Side-chain swaps in a minibinder against a DUF5648 domain-containing protein from Mycena pura

Target sequence: MQFSVVILSALLCGFTARTSVPVPDTCGNNSDAVPLYITTGGIVNDCVLTTSNAAVTSLVGAQSFAFGGVSARVFPTQELSTMPMFLAYEVQNGDITDHLYTISVTEFDDAIAVGFRDGGIQGYIYPTQICGSVPYYRLYKPALTEHFYTVSETQQQSMVAAGWTDQGIMGYVLSPNCTD

Starting binder, 63 residues: MTKFNPWDRSPEGIQKFRQWNKEYAEEVGKKSPEKLAQLKELLRQLGKYDPDLKAFAEKNILQ

Backbone model:
Amino acid sequence: MQFSVVILSALLCGFTARTSVPVPDTCGNNSDAVPLYITTGGIVNDCVLTTSNAAVTSLVGAQSFAFGGVSARVFPTQELSTMPMFLAYEVQNGDITDHLYTISVTEFDDAIAVGFRDGGIQGYIYPTQICGSVPYYRLYKPALTEHFYTVSETQQQSMVAAGWTDQGIMGYVLSPNCTD
Amino acid sequence: MTKFNPWDRSPEGIQKFRQWNKEYAEEVGKKSPEKLAQLKELLRQLGKYDPDLKAFAEKNILQ
Repeated sequence: MQFSVVILSALLCGFTARTSVPVPDTCGNNSDAVPLYITTGGIVNDCVLTTSNAAVTSLVGAQSFAFGGVSARVFPTQELSTMPMFLAYEVQNGDITDHLYTISVTEFDDAIAVGFRDGGIQGYIYPTQICGSVPYYRLYKPALTEHFYTVSETQQQSMVAAGWTDQGIMGYVLSPNCTD
Repeated sequence: MTKFNPWDRSPEGIQKFRQWNKEYAEEVGKKSPEKLAQLKELLRQLGKYDPDLKAFAEKNILQ
């Protein structure tokens, strides 16, 4: 039919229903998803994910972070079949040194119990690969006390080769290159 | 410089963030062309995803 196009459309980042495969009733509306930005660096080696333009601007403009672009797209309010993505962040000597993002209540509670601070829910993502979602990999480097996040298998493999620990799939997100 | 809460998405929070960008461009950017260029490029990138931010930046910072 559509040579046409893989209509990608600025409108199509999962938003256009595929004519041959219906969108399940349990999926969020992809047009409601927002960019999850990634920033890296800072004085003490850290990685911050946020949907807030103001936070990115503060981190990059005032705190020596580098802007890494859009790492994923996530829902800002809970959609069907999604789970809260919790943030637990680590403070040492007055400096924030790490950001741990997880949909696991157990992992979040364990982090809080050892002194991480509650950063709240940063978005809502799928717990399994449904609704056109893709794996969101989490890496950790103990020497830096730093977590990192990517949908790119190539980047994941490169980081493992560079000594990062593969912590597996944190959850399932919408692609940052949302073509619908 | 105006202080803002990066997590405050109310109209007041957004206004403080916008005022901060204007002050940064004038106060820091006047002394450091590199930091001004970094701010401009960041706002262009974020503006791809936020039309209201794009409009603000084009009118007030990117001119």

The site lay along a helical stretch of the target, N53–S58 and V60–A62, rich in small side chains. Around it were strand residues P35, Y37, T50 and F67 and loop residues T51, S52 and V70. All structures and binding effects described here were computed, and none was measured. Each round altered the working design, meaning the best binder up to that point. Swapped residues always belong to the binder.

Round 1. The swap L53→K was made in the binder's third helix. The starting design could not be placed reliably on the target, so L53 had no assignable partners. With lysine there, the target was predicted to be held more weakly. The variant's placement was also uncertain, leaving no contacts to explain the loss, and leucine stayed.

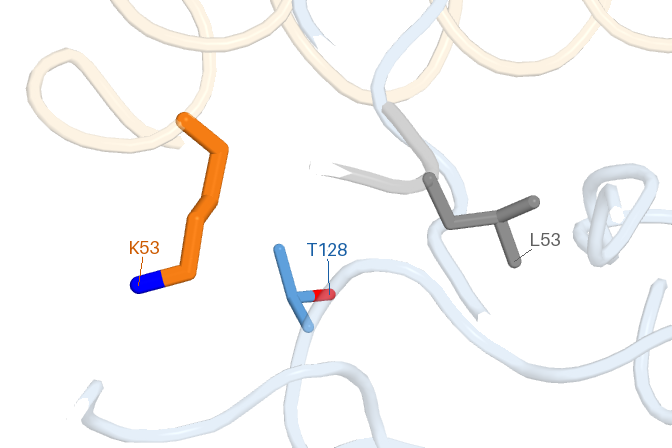
Binder swap L53→K near target T128, with the old binder laid onto the new pose; in all close-ups the old side chain is gray, the new one orange and target residues blue. Dashes in these pictures mark polar contacts in a single prediction; the description keeps to bonds found in a majority of the models.

Round 2. W7→Y put a smaller aromatic ring at a loop position whose contacts were undetermined. After this swap, the binder was expected to bind about as before. No dependable binding mode emerged, and the swap was not kept.

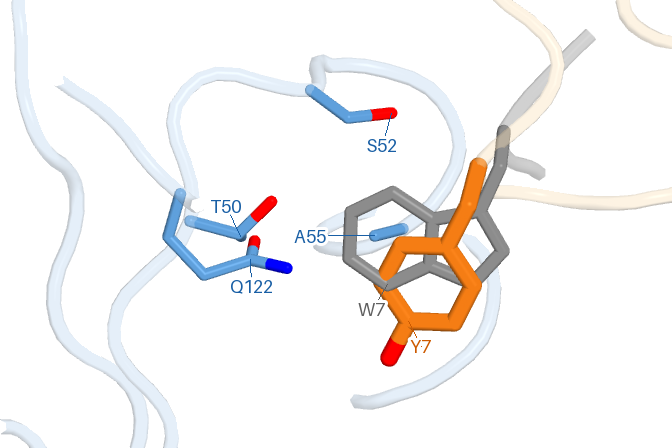
Binder swap W7→Y, with target T50, S52, A55 and Q122.

Round 3. L46→Y replaced a leucine of the second helix, also without known partners, with a larger ring bearing a hydroxyl. This binder was a weaker predicted hit than the working design. With neither complex well defined, the cause could not be traced. Leucine was retained.

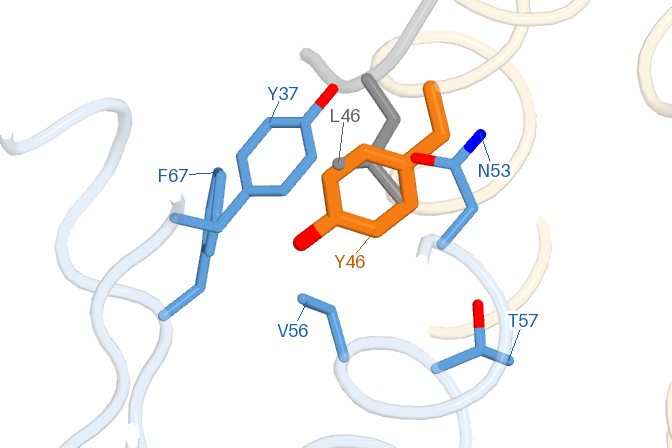
Binder swap L46→Y, with target Y37, N53, V56, T57 and F67.

Round 4. Y49→V shortened another second-helix residue whose contacts were unresolved. For this variant, the modelled association was disfavored relative to the working design. Valine offers less surface and suits helices poorly, but no trustworthy structure was available to support either explanation. Tyrosine remained.

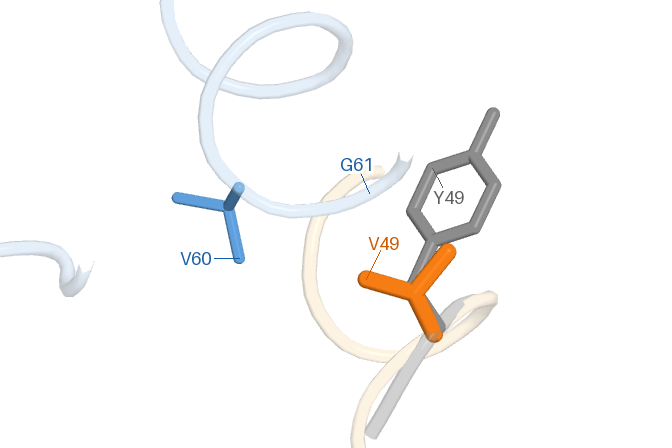
Binder swap Y49→V, with target V60 and G61 and the old binder laid onto the new pose.

Round 5. F4→L exchanged an aromatic side chain for an aliphatic one in the N-terminal loop, where no contacts had been established. By the model's reckoning, the variant was about as good a binder as the working design. Its position on the target was still unsettled, and it was set aside.

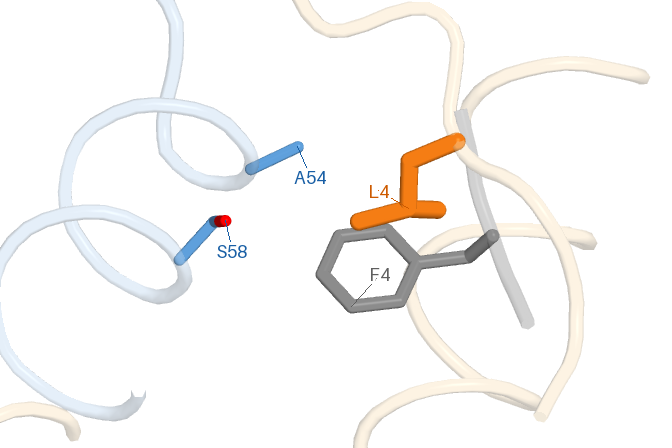
Binder swap F4→L, with target A54 and S58.

Round 6. R9→Q replaced a long, positively charged loop residue, of unknown contacts, with a neutral amide. The change was predicted to help binding. The binder now took up a well-defined position, with Q9 hydrogen-bonded to target T51 and resting against S52. Glutamine can both donate and accept hydrogen bonds, which probably suited this small, uncharged, hydroxyl-rich loop. The variant became the working design.

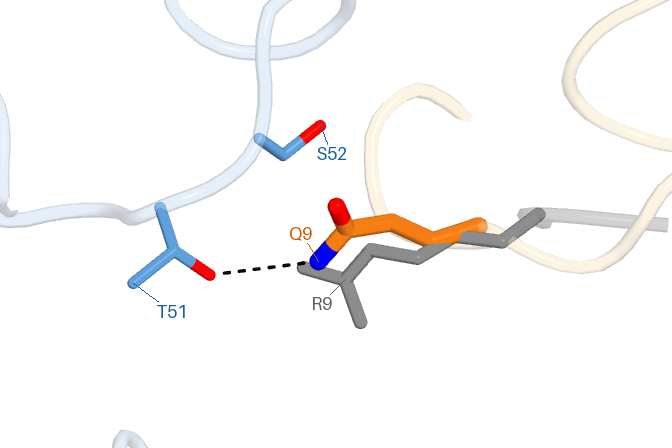
Binder swap R9→Q, with target T51 and S52.

Round 7. Two swaps were made together, Q9→N and Q15→E. Q9 had engaged target T51 and S52, whereas Q15, in the first helix, had no consistent partner on the target. With both in place, the target was expected to be held far more weakly, and the complex lost its defined arrangement. Asparagine, one carbon shorter, may have failed to reach T51, but the added charge at position 15 could also have contributed. Neither swap was kept.

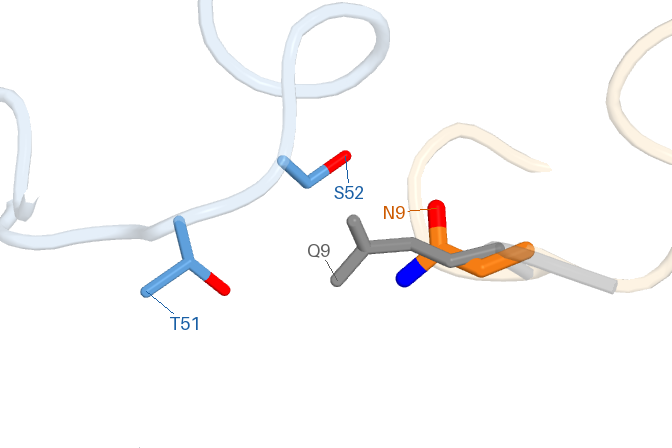
Binder swap Q9→N, with target T51 and S52.

Round 8. L46→Y was applied again, this time with Q9 present. In the working design, L46 nestled among target Y37, N53, V56 and F67. After the swap, the binder was predicted to bind far more loosely and could no longer be placed reliably. The four target residues probably enclosed a space that fitted leucine but was too tight for tyrosine, consistent with round 3. Leucine stayed.

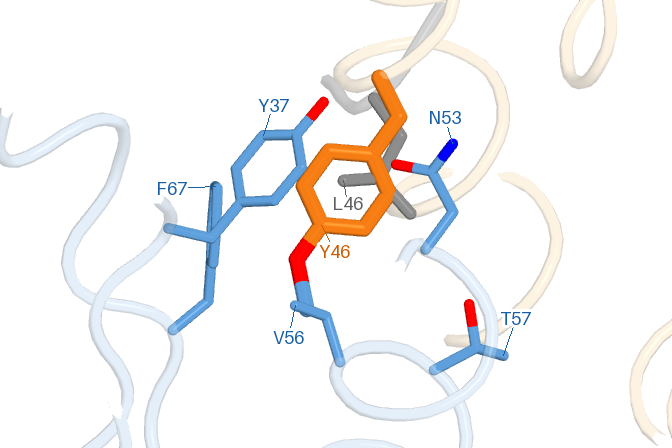
Binder swap L46→Y, with target Y37, N53, V56, T57 and F67.

Round 9. L42→S altered the position one helical turn earlier, where leucine lay against target T57, V60 and F67. The serine variant was a far weaker computed hit than the working design, with no credible docked arrangement. A small polar side chain presumably left this largely nonpolar surface uncovered. The swap was discarded.

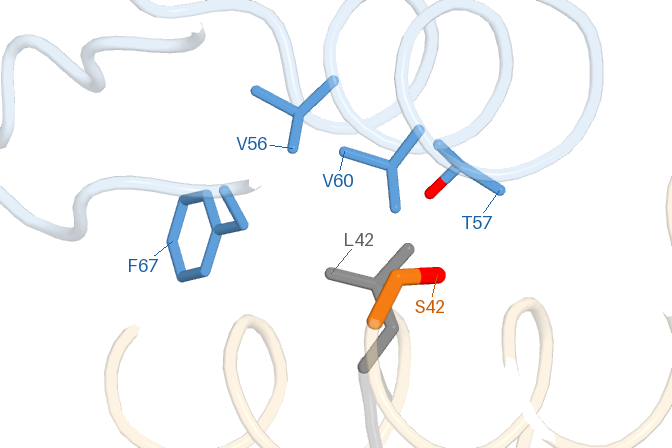
Binder swap L42→S, with target V56, T57, V60 and F67.

Round 10. N21→L was made in the first helix, where asparagine only grazed target T57. For this binder, the predicted association was strongly favored over the working design. Leucine itself still only brushed T57, so its direct contacts did not explain the gain. Elsewhere, binder Y24 came to lie against target G61 and A62 and formed a hydrogen bond to the G61 backbone. Binder F4 and P6 lost contact with target A54, and binder F17 with target N53. Leucine favors helices more than asparagine does and may have steadied or reseated the first helix. The swap was carried forward.

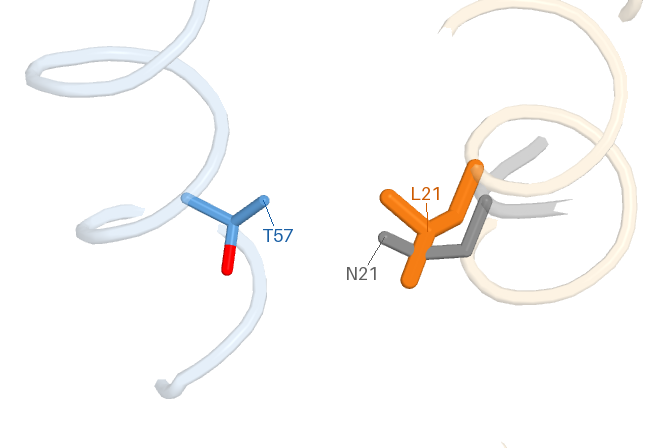
Binder swap N21→L, with target T57.

Round 11. Q9→D put a short acidic side chain in place of the glutamine that hydrogen-bonded to target T51 and touched S52. By the model's reckoning, this variant was a weaker binder than the working design. D9 made no lasting contact, although binder P6 regained target A54. Aspartate is shorter and cannot ordinarily donate a side-chain hydrogen bond, and either difference may have cost the link to T51. Glutamine was retained.

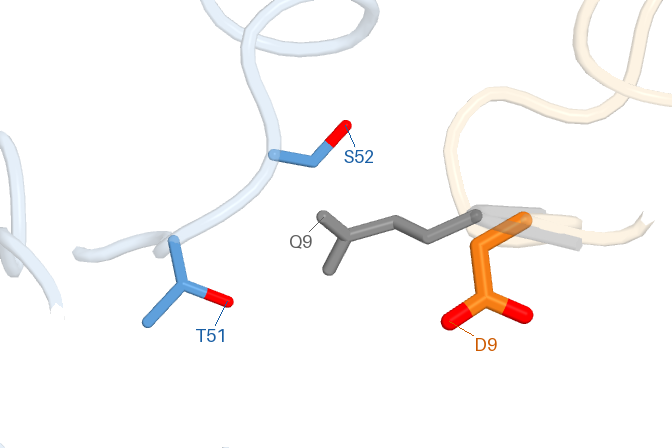
Binder swap Q9→D, with target T51 and S52.

Round 12. Y24→L replaced the first-helix tyrosine that covered target G61 and A62 and hydrogen-bonded to the G61 backbone. The change was computed to hurt binding. L24 touched only G61, and binder Q9 lost its hold on target T51 and S52. New contacts, from binder P6 to target A54 and binder W20 to target T57 and S58, did not compensate. Glycine leaves its backbone exposed, and a flat ring probably covered that surface better than a branched chain. The swap was dropped.

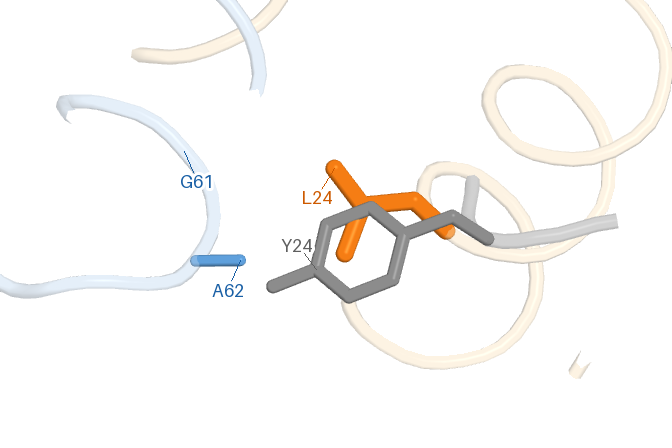
Binder swap Y24→L, with target G61 and A62.

Round 13. R18→Y and Y24→F were introduced together in the first helix. R18 had no persistent target contact, while Y24 met target G61 and A62 through its ring and the G61 backbone through a hydrogen bond. With this pair, the target was predicted to be held more tightly. F24 still covered both residues without the hydrogen bond, and Y18 stayed clear of the target. Together with round 12, this suggested that the ring mattered more than the hydroxyl, although the gain could not be assigned to either swap alone. Both entered the working design.

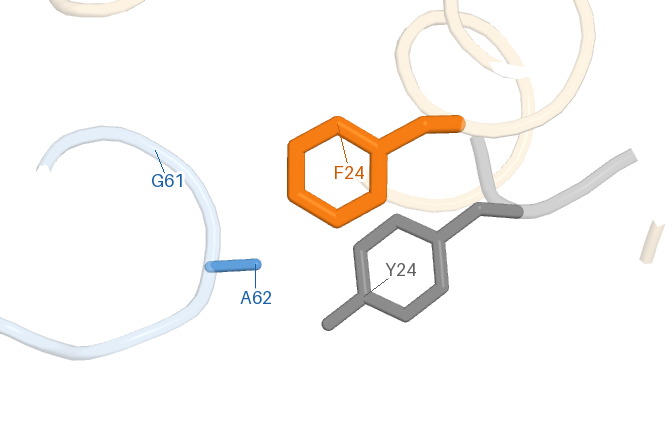
Binder swap Y24→F, with target G61 and A62.

Round 14. Q9→D was applied to the updated working design, in which Q9 still bonded to target T51 and lay beside S52. After the swap, the binder was expected to bind more loosely. D9 again found no steady partner. Binder P6 picked up target A54 but lost its contact with S58 and its backbone hydrogen bond with A55, suggesting that glutamine also helped position the surrounding loop. Q9 stayed.

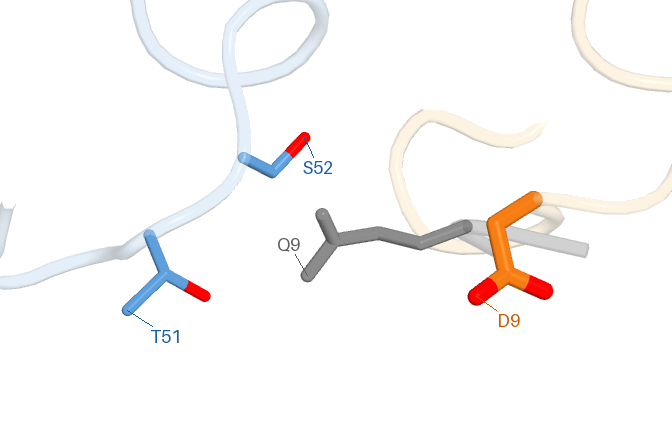
Binder swap Q9→D, with target T51 and S52.

Round 15. Y49→I replaced the second-helix tyrosine that spanned target P35, Y37 and V70. The isoleucine variant was a weaker predicted hit than the working design. I49 reached only Y37. As with valine in round 4, a compact branched side chain seemed a poor substitute for the broad ring, so tyrosine was kept.

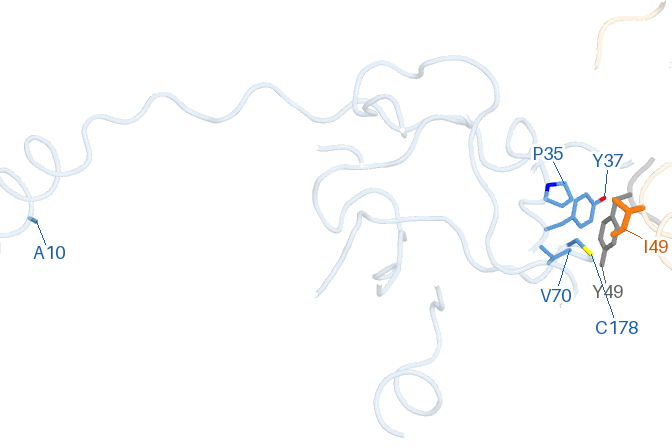
Binder swap Y49→I, with target A10, P35, Y37, V70 and C178.

Round 16. K48→E reversed the charge of a second-helix residue that had no regular contact with the target. The modelled association was about on par with the working design. E48 likewise made no stable contact, which probably explained the tolerance. The swap was not adopted.

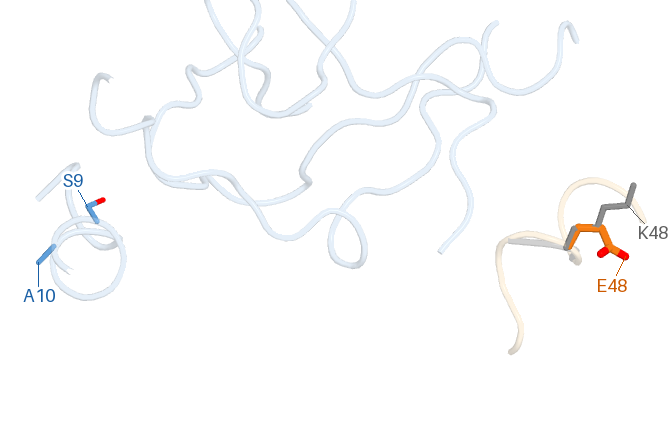
Binder swap K48→E, with target S9 and A10.

The best design overall came from round 13 and carried R9→Q, R18→Y, N21→L and Y24→F. It was predicted to bind far better than the starting binder, through a confidently modelled interface.

Final binder: MTKFNPWDQSPEGIQKFYQWLKEFAEEVGKKSPEKLAQLKELLRQLGKYDPDLKAFAEKNILQ

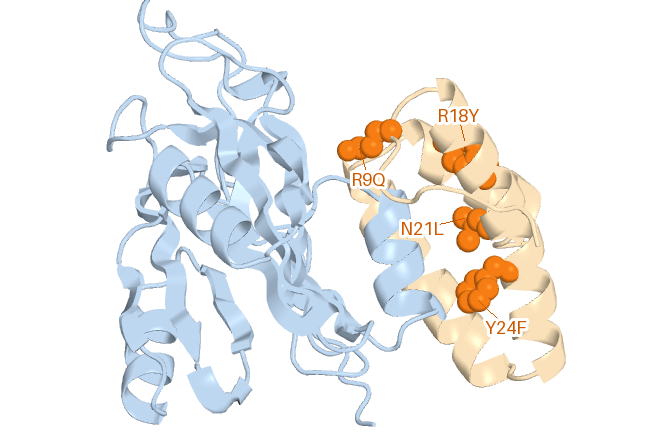
The whole final complex, with the target pale blue, the binder pale orange and side chains that differ from the start shown as orange spheres.

The predictions favored a nonpolar face on the binder's second helix: leucine at 42 against target V60 and F67, leucine at 46 among Y37, N53, V56 and F67, and tyrosine at 49 across P35, Y37 and V70. In the first helix they favored an aromatic ring at 24 over target G61 and A62, and leucine over asparagine at 21, probably for an indirect reason. Phenylalanine at 24 was favored in combination with tyrosine at 18. At position 9 they favored glutamine, a neutral side chain long enough to hydrogen-bond to target T51.

Other contacts completed the modelled interface, though their needs were less explored. Binder P6 made backbone hydrogen bonds with target S52 and A55, while binder W7 met A55, F17 met A54 and T57, and Q45 met F67. Binder D50 hydrogen-bonded to target N53, which binder L53 also touched.

The predictions argued against a small polar residue at binder position 42, a bulky ring at 46, smaller aliphatic residues at 24 or 49, arginine or aspartate at 9, and lysine at 53. Charge reversal at 48 made little predicted difference.